# Substitutions in a minibinder against a non-heme iron oxygenase ferredoxin subunit

The target is a non-heme iron oxygenase ferredoxin subunit from Pseudomonadota.

Target sequence: MTAEVSTAGKQWIQAIRADSLPIDDATRIEHKGACIAIFNLGGKFYATAGVCTHAHAFLSEGYIDGQTIECPLHQGLFHIPTGTPLSPPVTERLKTYETKVSDGYVHILVEGGE

Starting binder sequence: SMEELVREYREFMEEQIREAKTVRAVIDAIHRRLKEKAAEGLSPEEFTRLRQLFFEGKRLLKAARDKYPGVKPGEEFAKLVEEQQ

The predicted pose of the binder on its target:
Amino acid sequence: MTAEVSTAGKQWIQAIRADSLPIDDATRIEHKGACIAIFNLGGKFYATAGVCTHAHAFLSEGYIDGQTIECPLHQGLFHIPTGTPLSPPVTERLKTYETKVSDGYVHILVEGGE
Amino acid sequence: SMEELVREYREFMEEQIREAKTVRAVIDAIHRRLKEKAAEGLSPEEFTRLRQLFFEGKRLLKAARDKYPGVKPGEEFAKLVEEQQ
Repeated sequence: MTAEVSTAGKQWIQAIRADSLPIDDATRIEHKGACIAIFNLGGKFYATAGVCTHAHAFLSEGYIDGQTIECPLHQGLFHIPTGTPLSPPVTERLKTYETKVSDGYVHILVEGGE
Repeated sequence: SMEELVREYREFMEEQIREAKTVRAVIDAIHRRLKEKAAEGLSPEEFTRLRQLFFEGKRLLKAARDKYPGVKPGEEFAKLVEEQQ
């Protein structure tokens, strides 16, 4: 039985197998109706809101260049580790999620029930 | 012309698919060509069109990679991607 440690109303969820996502690639999951993008950047995993803040486009389908994700629909660029918008038309920061790798899985720290 | 630009970009994509060792290498090469063409001067319409081709190609390449794991890009891969367009 694996114990989880909650942090102030947040909890870790098990998302994907780490070896299921190639380096410099992305995928998405859904958790309680929210789309979350997961990126493997040079072997380190990051997670953000999965839908571009400008338009309904999946960021996991964009182009990764270093630590930047280019939205596939409207050219918006975001810095993946921080969610910072880097170019028009995007202006709103992406929500980011803390990640860790444990027991071969990527875990994401999400809001708990409330 | 728009038609010539699109044809030349598609031909470049097909060449990269036939020659590259990995899907990632193809994606990086066709993205780089898009940026090169943009730097040479494109109308907003031309840039939008090439960009659409790039992302459609990327989507198809990743789908083909996933369907045929372990297969290098090449002529057969190019035919499969072309069939989906």

All structures and outcomes here come from computational prediction, not from an assay.

## K58->V

K58->V leaves predicted affinity about the same, and the starting design remains the reference. In binder helix 3, K58 hydrogen-bonds to the backbone of target E61 and G62. Valine makes no lasting contact, while binder R51 gains a bond to the backbone of target L73. The lysine's bonds appear dispensable or readily offset.

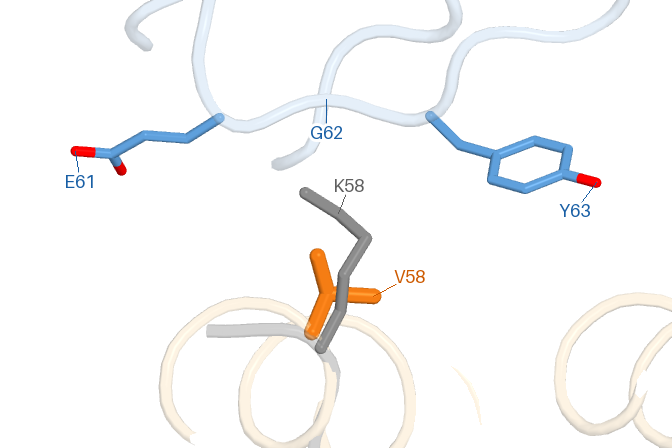
K58->V near target E61, G62 and Y63, with the old side chain gray, the new one orange and target residues blue. In every panel, a dashed line is a polar contact in that particular model; the text counts only contacts that most of the models share.

## R51->Y

R51->Y is computed to be unfavorable. Binder R51, in helix 3, forms a salt bridge with target E70 and a hydrogen bond to the C71 backbone. Tyrosine hydrogen-bonds to E70 and rests against target P72 and Q75, but binder F55 and K58 lose contacts around target G62 and Y63. The ring may displace the rest of the helix.

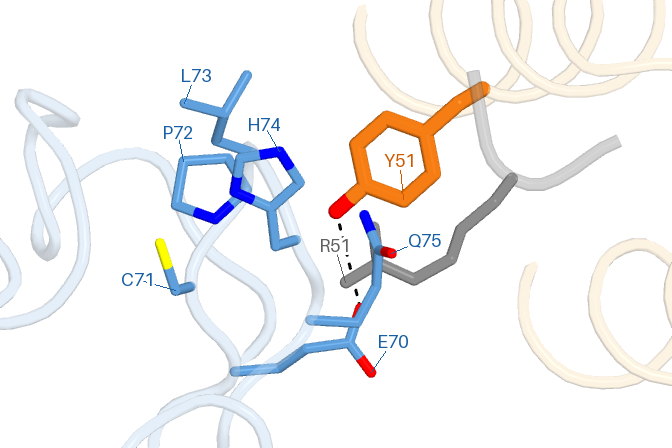
R51->Y beside target residues E70 to Q75.

## R51->S

With R51->S, computed binding is essentially unchanged, and the reference is kept. Serine gives up the bonds to target E70 and C71 and only grazes Q75. The salt bridge therefore seems unnecessary when the replacement is small and polar.

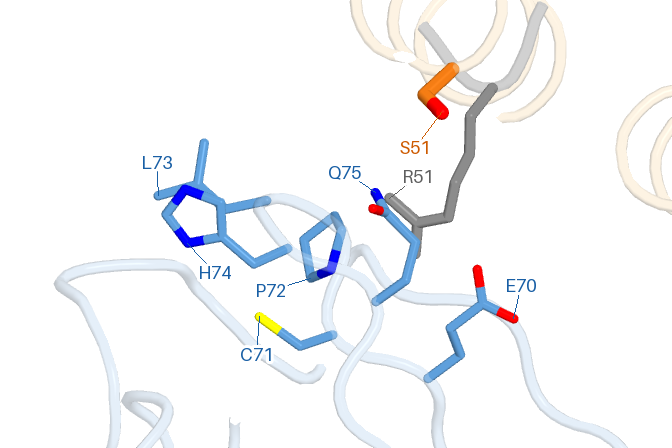
R51->S with target E70, C71, P72, L73, H74 and Q75.

## F54->P

Predicted affinity decreases with F54->P. The phenylalanine in binder helix 3 lies against target Y63, a contact that proline does not maintain. Binder H31 and R51 also lose their bonds to target E70, and binder F47 leaves target Q75, although R51 gains a bond to the target L73 backbone. Proline probably distorts the helix as well as removing the ring.

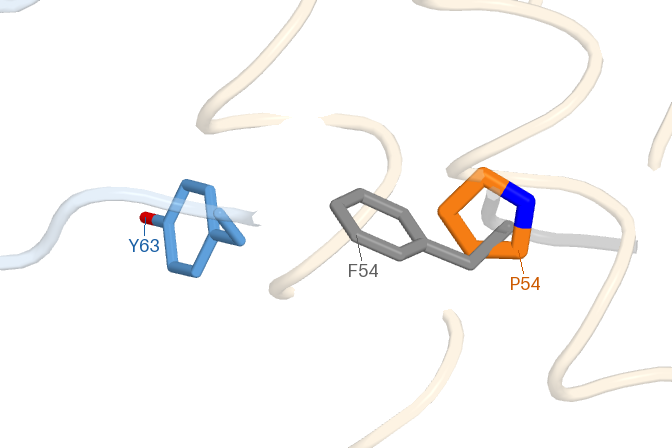
F54->P next to target Y63.

## F55->E

F55->E is strongly disfavored by the calculation. Binder F55, also in helix 3, covers target G62, Y63 and P72, whereas the glutamate variant cannot be placed reliably on the target. A carboxylate is likely a poor match for this largely nonpolar patch, which is flanked by acidic residues.

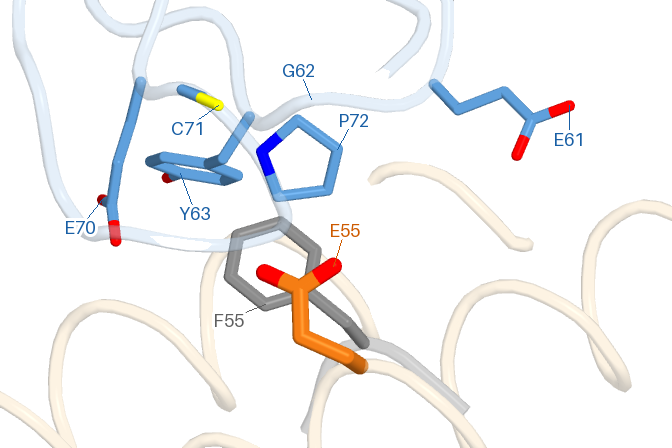
F55->E overlaid on the reference pose, with target E61 to Y63 and E70 to P72.

## R24->M

R24->M is expected to reduce affinity sharply. From binder helix 2, R24 hydrogen-bonds to the backbone of target I64. Methionine is long and flexible but has neither the charge nor a side-chain hydrogen-bond donor, and no well-defined complex emerges.

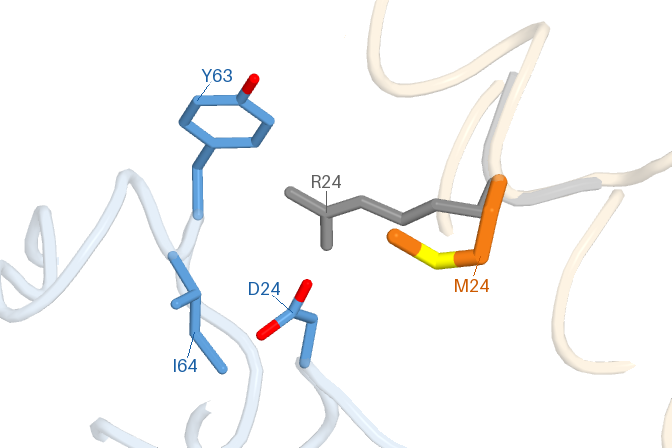
R24->M superimposed on the reference pose near target D24, Y63 and I64.

## R51->V

Computed binding goes down with R51->V. Valine contacts target Q75 but cannot bond to E70 or C71. Serine lacks those bonds too and is tolerated, so the cause may instead be valine's branched, nonpolar side chain, which is also a modest helix former.

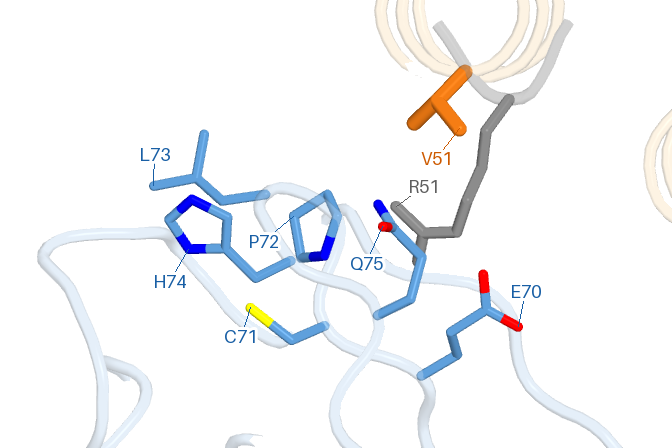
R51->V alongside the target segment from E70 to Q75.

## R24->I

R24->I causes a large decrease in predicted affinity. Isoleucine cannot replace the arginine's bond to the target I64 backbone, and the binding geometry becomes uncertain. Together with the methionine result, this suggests that hydrophobic residues do not suit a site close to the acidic target D24.

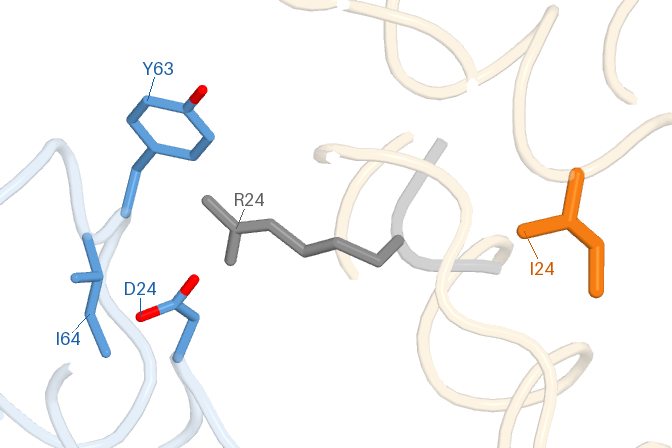
R24->I placed on the reference pose, with target D24, Y63 and I64.

## D28->N

D28->N is disfavored by the calculation. In binder helix 2, D28 hydrogen-bonds to target Y63. Asparagine instead bonds to the backbone of target D24 and I64, and the binder shifts. Binder R24 picks up target D25 and S60, while binder F47 and R51 lose their contacts with target Q75, E70 and C71. The amide, which donates hydrogen bonds as well as accepting them, may draw the binder into a poorer position.

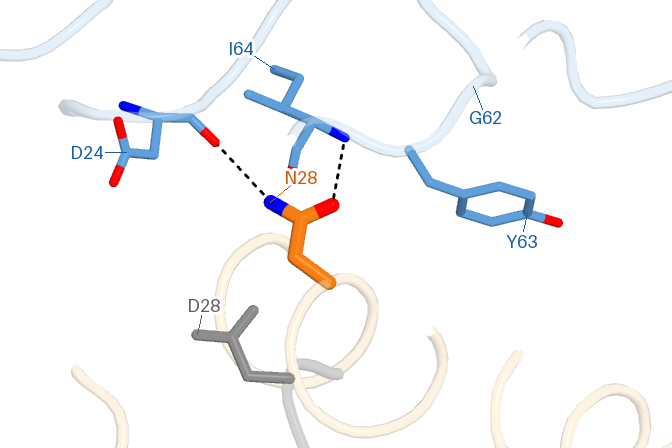
D28->N among target D24, G62, Y63 and I64.

## F54->Y

F54->Y is computed to be highly unfavorable. Phenylalanine sits against target Y63, yet adding a single hydroxyl leaves the binder without a dependable placement. The site may lack room or a polar partner for that group, though no contacts are available to confirm this.

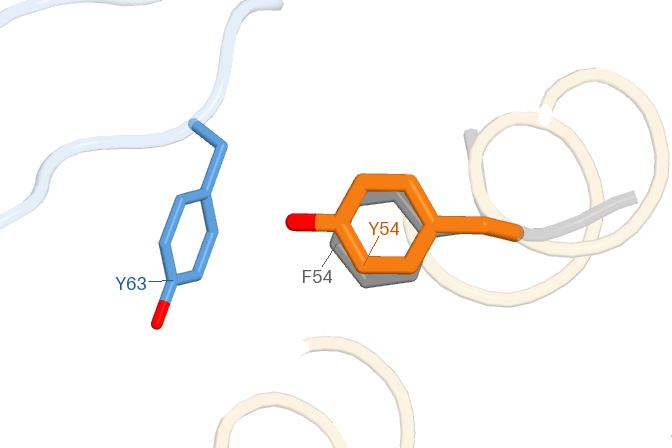
F54->Y overlaid on the reference pose beside target Y63.

## R51->W

Computed binding falls steeply with R51->W. In place of the arginine's bonds to target E70 and C71, tryptophan yields no credible binding arrangement. As with tyrosine, a rigid ring seems hard to accommodate here, and the larger ring fares worse.

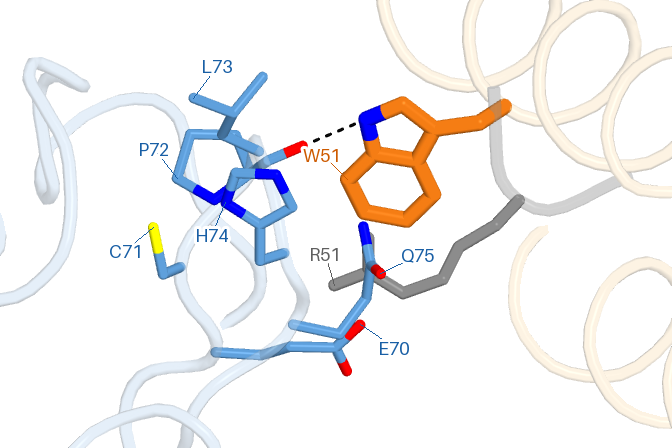
R51->W with target residues E70 through Q75.

## G57->Q

G57->Q is expected to enhance affinity, and this variant becomes the reference. Neither residue makes a persistent target contact from this position in binder helix 3, so contacts do not explain the gain. Glutamine favors helices much more than glycine does and may steady the segment carrying binder F54, F55 and K58.

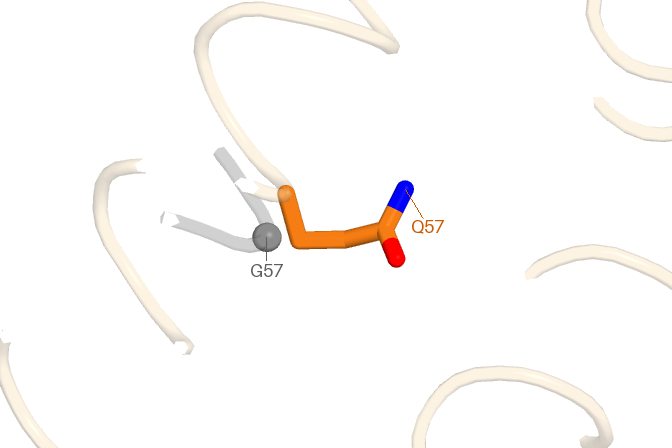
G57->Q, with no target residue close enough to be drawn.

## Q57->H

Q57->H lowers predicted affinity relative to the new reference, so Q57 is retained. Histidine also stays clear of the target. Its weaker helix preference would fit an indirect effect through the binder's own structure.

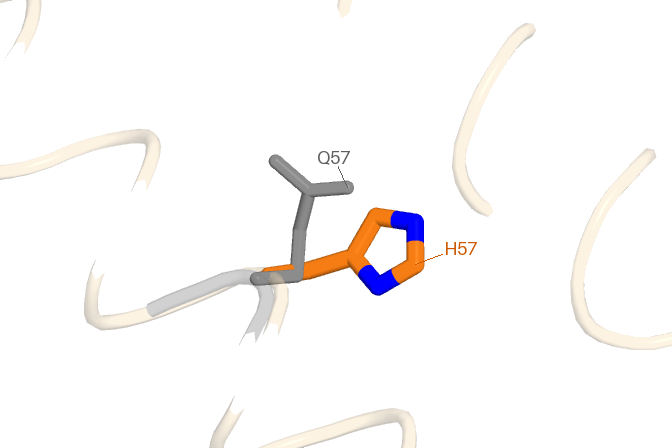
Q57->H, with no target residue near enough to show.

## D28->W

D28->W is expected to reduce affinity greatly. Tryptophan loses the hydrogen bond to target Y63 and only brushes that residue. Binder R24 trades its bonds to the backbone of target D24 and I64 for a salt bridge with D24, and binder H31 loses target E70. As with asparagine, removing the carboxylate accompanies a wider rearrangement, which bulk probably aggravates.

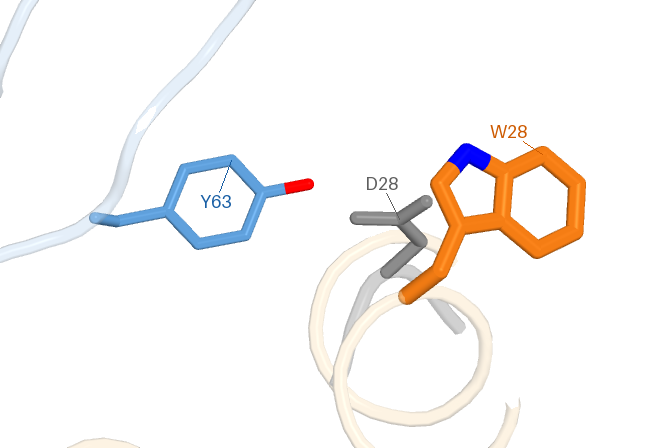
D28->W next to target Y63.

## K62->S

K62->S is neutral in the calculation, and the reference stands. The salt bridge from binder helix 3 to target D25 disappears, and serine makes no regular contact in its place. Binder R65 also pairs with D25, which may make the lysine redundant.

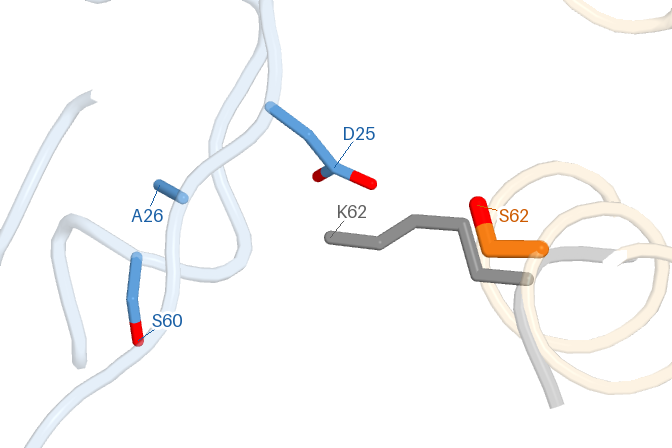
K62->S near target D25, A26 and S60.

## R65->H

Predicted affinity decreases with R65->H. Histidine is shorter than arginine and mostly uncharged, and it does not sustain the salt bridge to target D25. Of the two helix 3 residues paired with that aspartate, R65 appears to matter more.

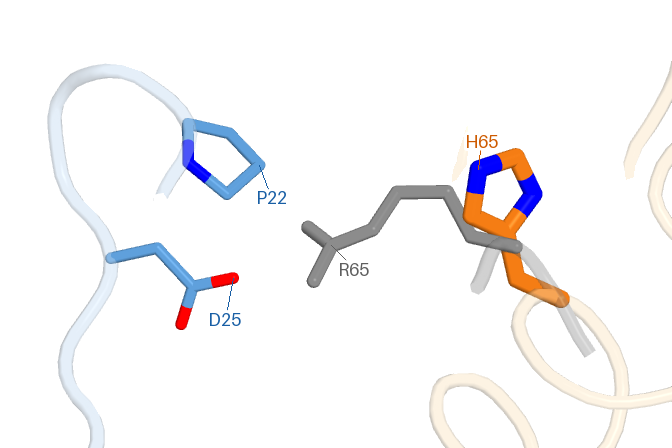
R65->H near target P22 and D25.

## F54->L

F54->L is strongly disfavored by the calculation. Leucine is hydrophobic and suits a helix, but without the phenylalanine ring against target Y63 the complex is poorly determined. The three replacements at this position point to a need for a flat, wholly nonpolar ring.

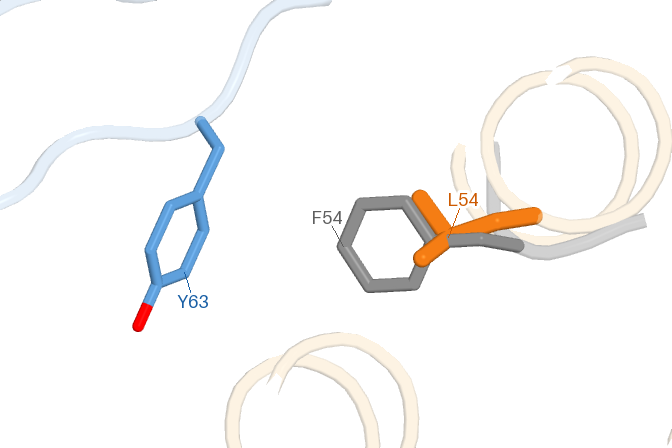
F54->L beside target Y63.

## H31->Y

H31->Y is computed to be favorable and joins Q57 in the reference. In binder helix 2, H31 lies against target Y63 and hydrogen-bonds to E70. Tyrosine keeps both interactions and adds packing against E70, while binder R51 gains a bond to the backbone of target L73. The longer aromatic side chain probably fills this site more completely.

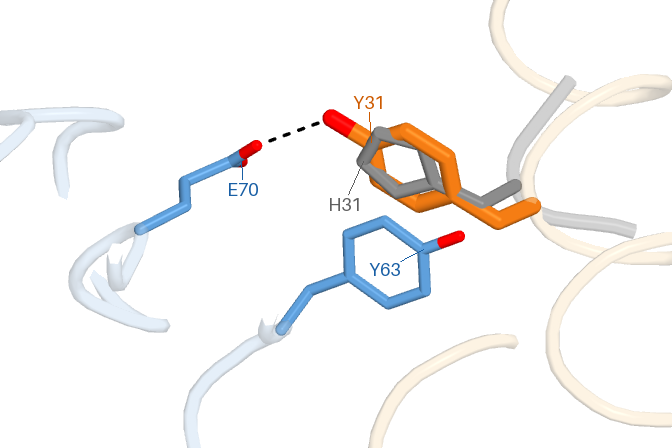
H31->Y with target Y63 and E70.

## R24->K

R24->K has no clear effect on computed binding and is not carried forward. In the current reference, R24 makes only glancing contact with target D24 and I64. Lysine rests against D24 and hydrogen-bonds to the I64 backbone. Set against methionine and isoleucine, this suggests that a positively charged hydrogen-bond donor matters more than arginine itself.

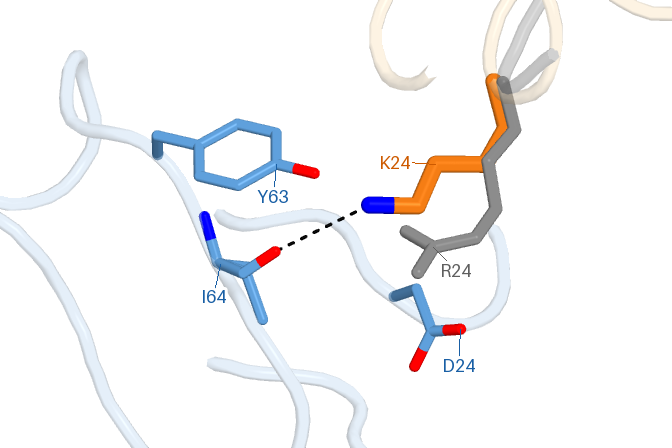
R24->K near target D24, Y63 and I64.

## Final design

The best design overall is H31->Y + G57->Q. Its predicted affinity is far above that of the starting design, and its interface is modelled with confidence.

Final binder sequence: SMEELVREYREFMEEQIREAKTVRAVIDAIYRRLKEKAAEGLSPEEFTRLRQLFFEQKRLLKAARDKYPGVKPGEEFAKLVEEQQ

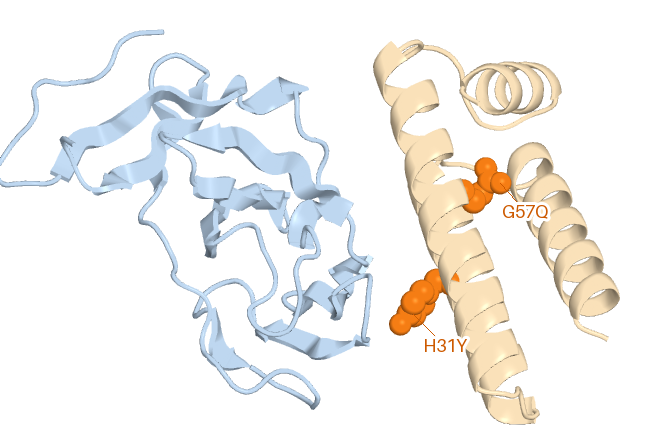
The whole final complex, with the target pale blue, the binder pale orange and the side chains that differ from the start as orange spheres.

## What the predictions favor

The modelled interface centers on target Y63, which binder I27, Y31, F54 and F55 surround and binder D28 hydrogen-bonds. The predictions favor phenylalanine at binder positions 54 and 55, aspartate at 28, and tyrosine at 31, where one side chain engages both Y63 and E70 of the target. Binder F47 extends the interface to target Q75, but neither it nor I27 is tested by substitution.

Around this core, the acidic target surface is best matched by arginine or lysine at binder position 24 and arginine at 65. Not every polar contact appears necessary, since binder positions 51 and 62 each accept serine and 58 accepts valine. At position 57, away from the target, helix-forming glutamine is preferred to glycine or histidine.

The calculations argue against methionine or isoleucine at binder position 24, asparagine or tryptophan at 28, tyrosine, tryptophan or valine at 51, glutamate at 55 and histidine at 65. At 54, they disfavor proline and even the conservative replacements tyrosine and leucine.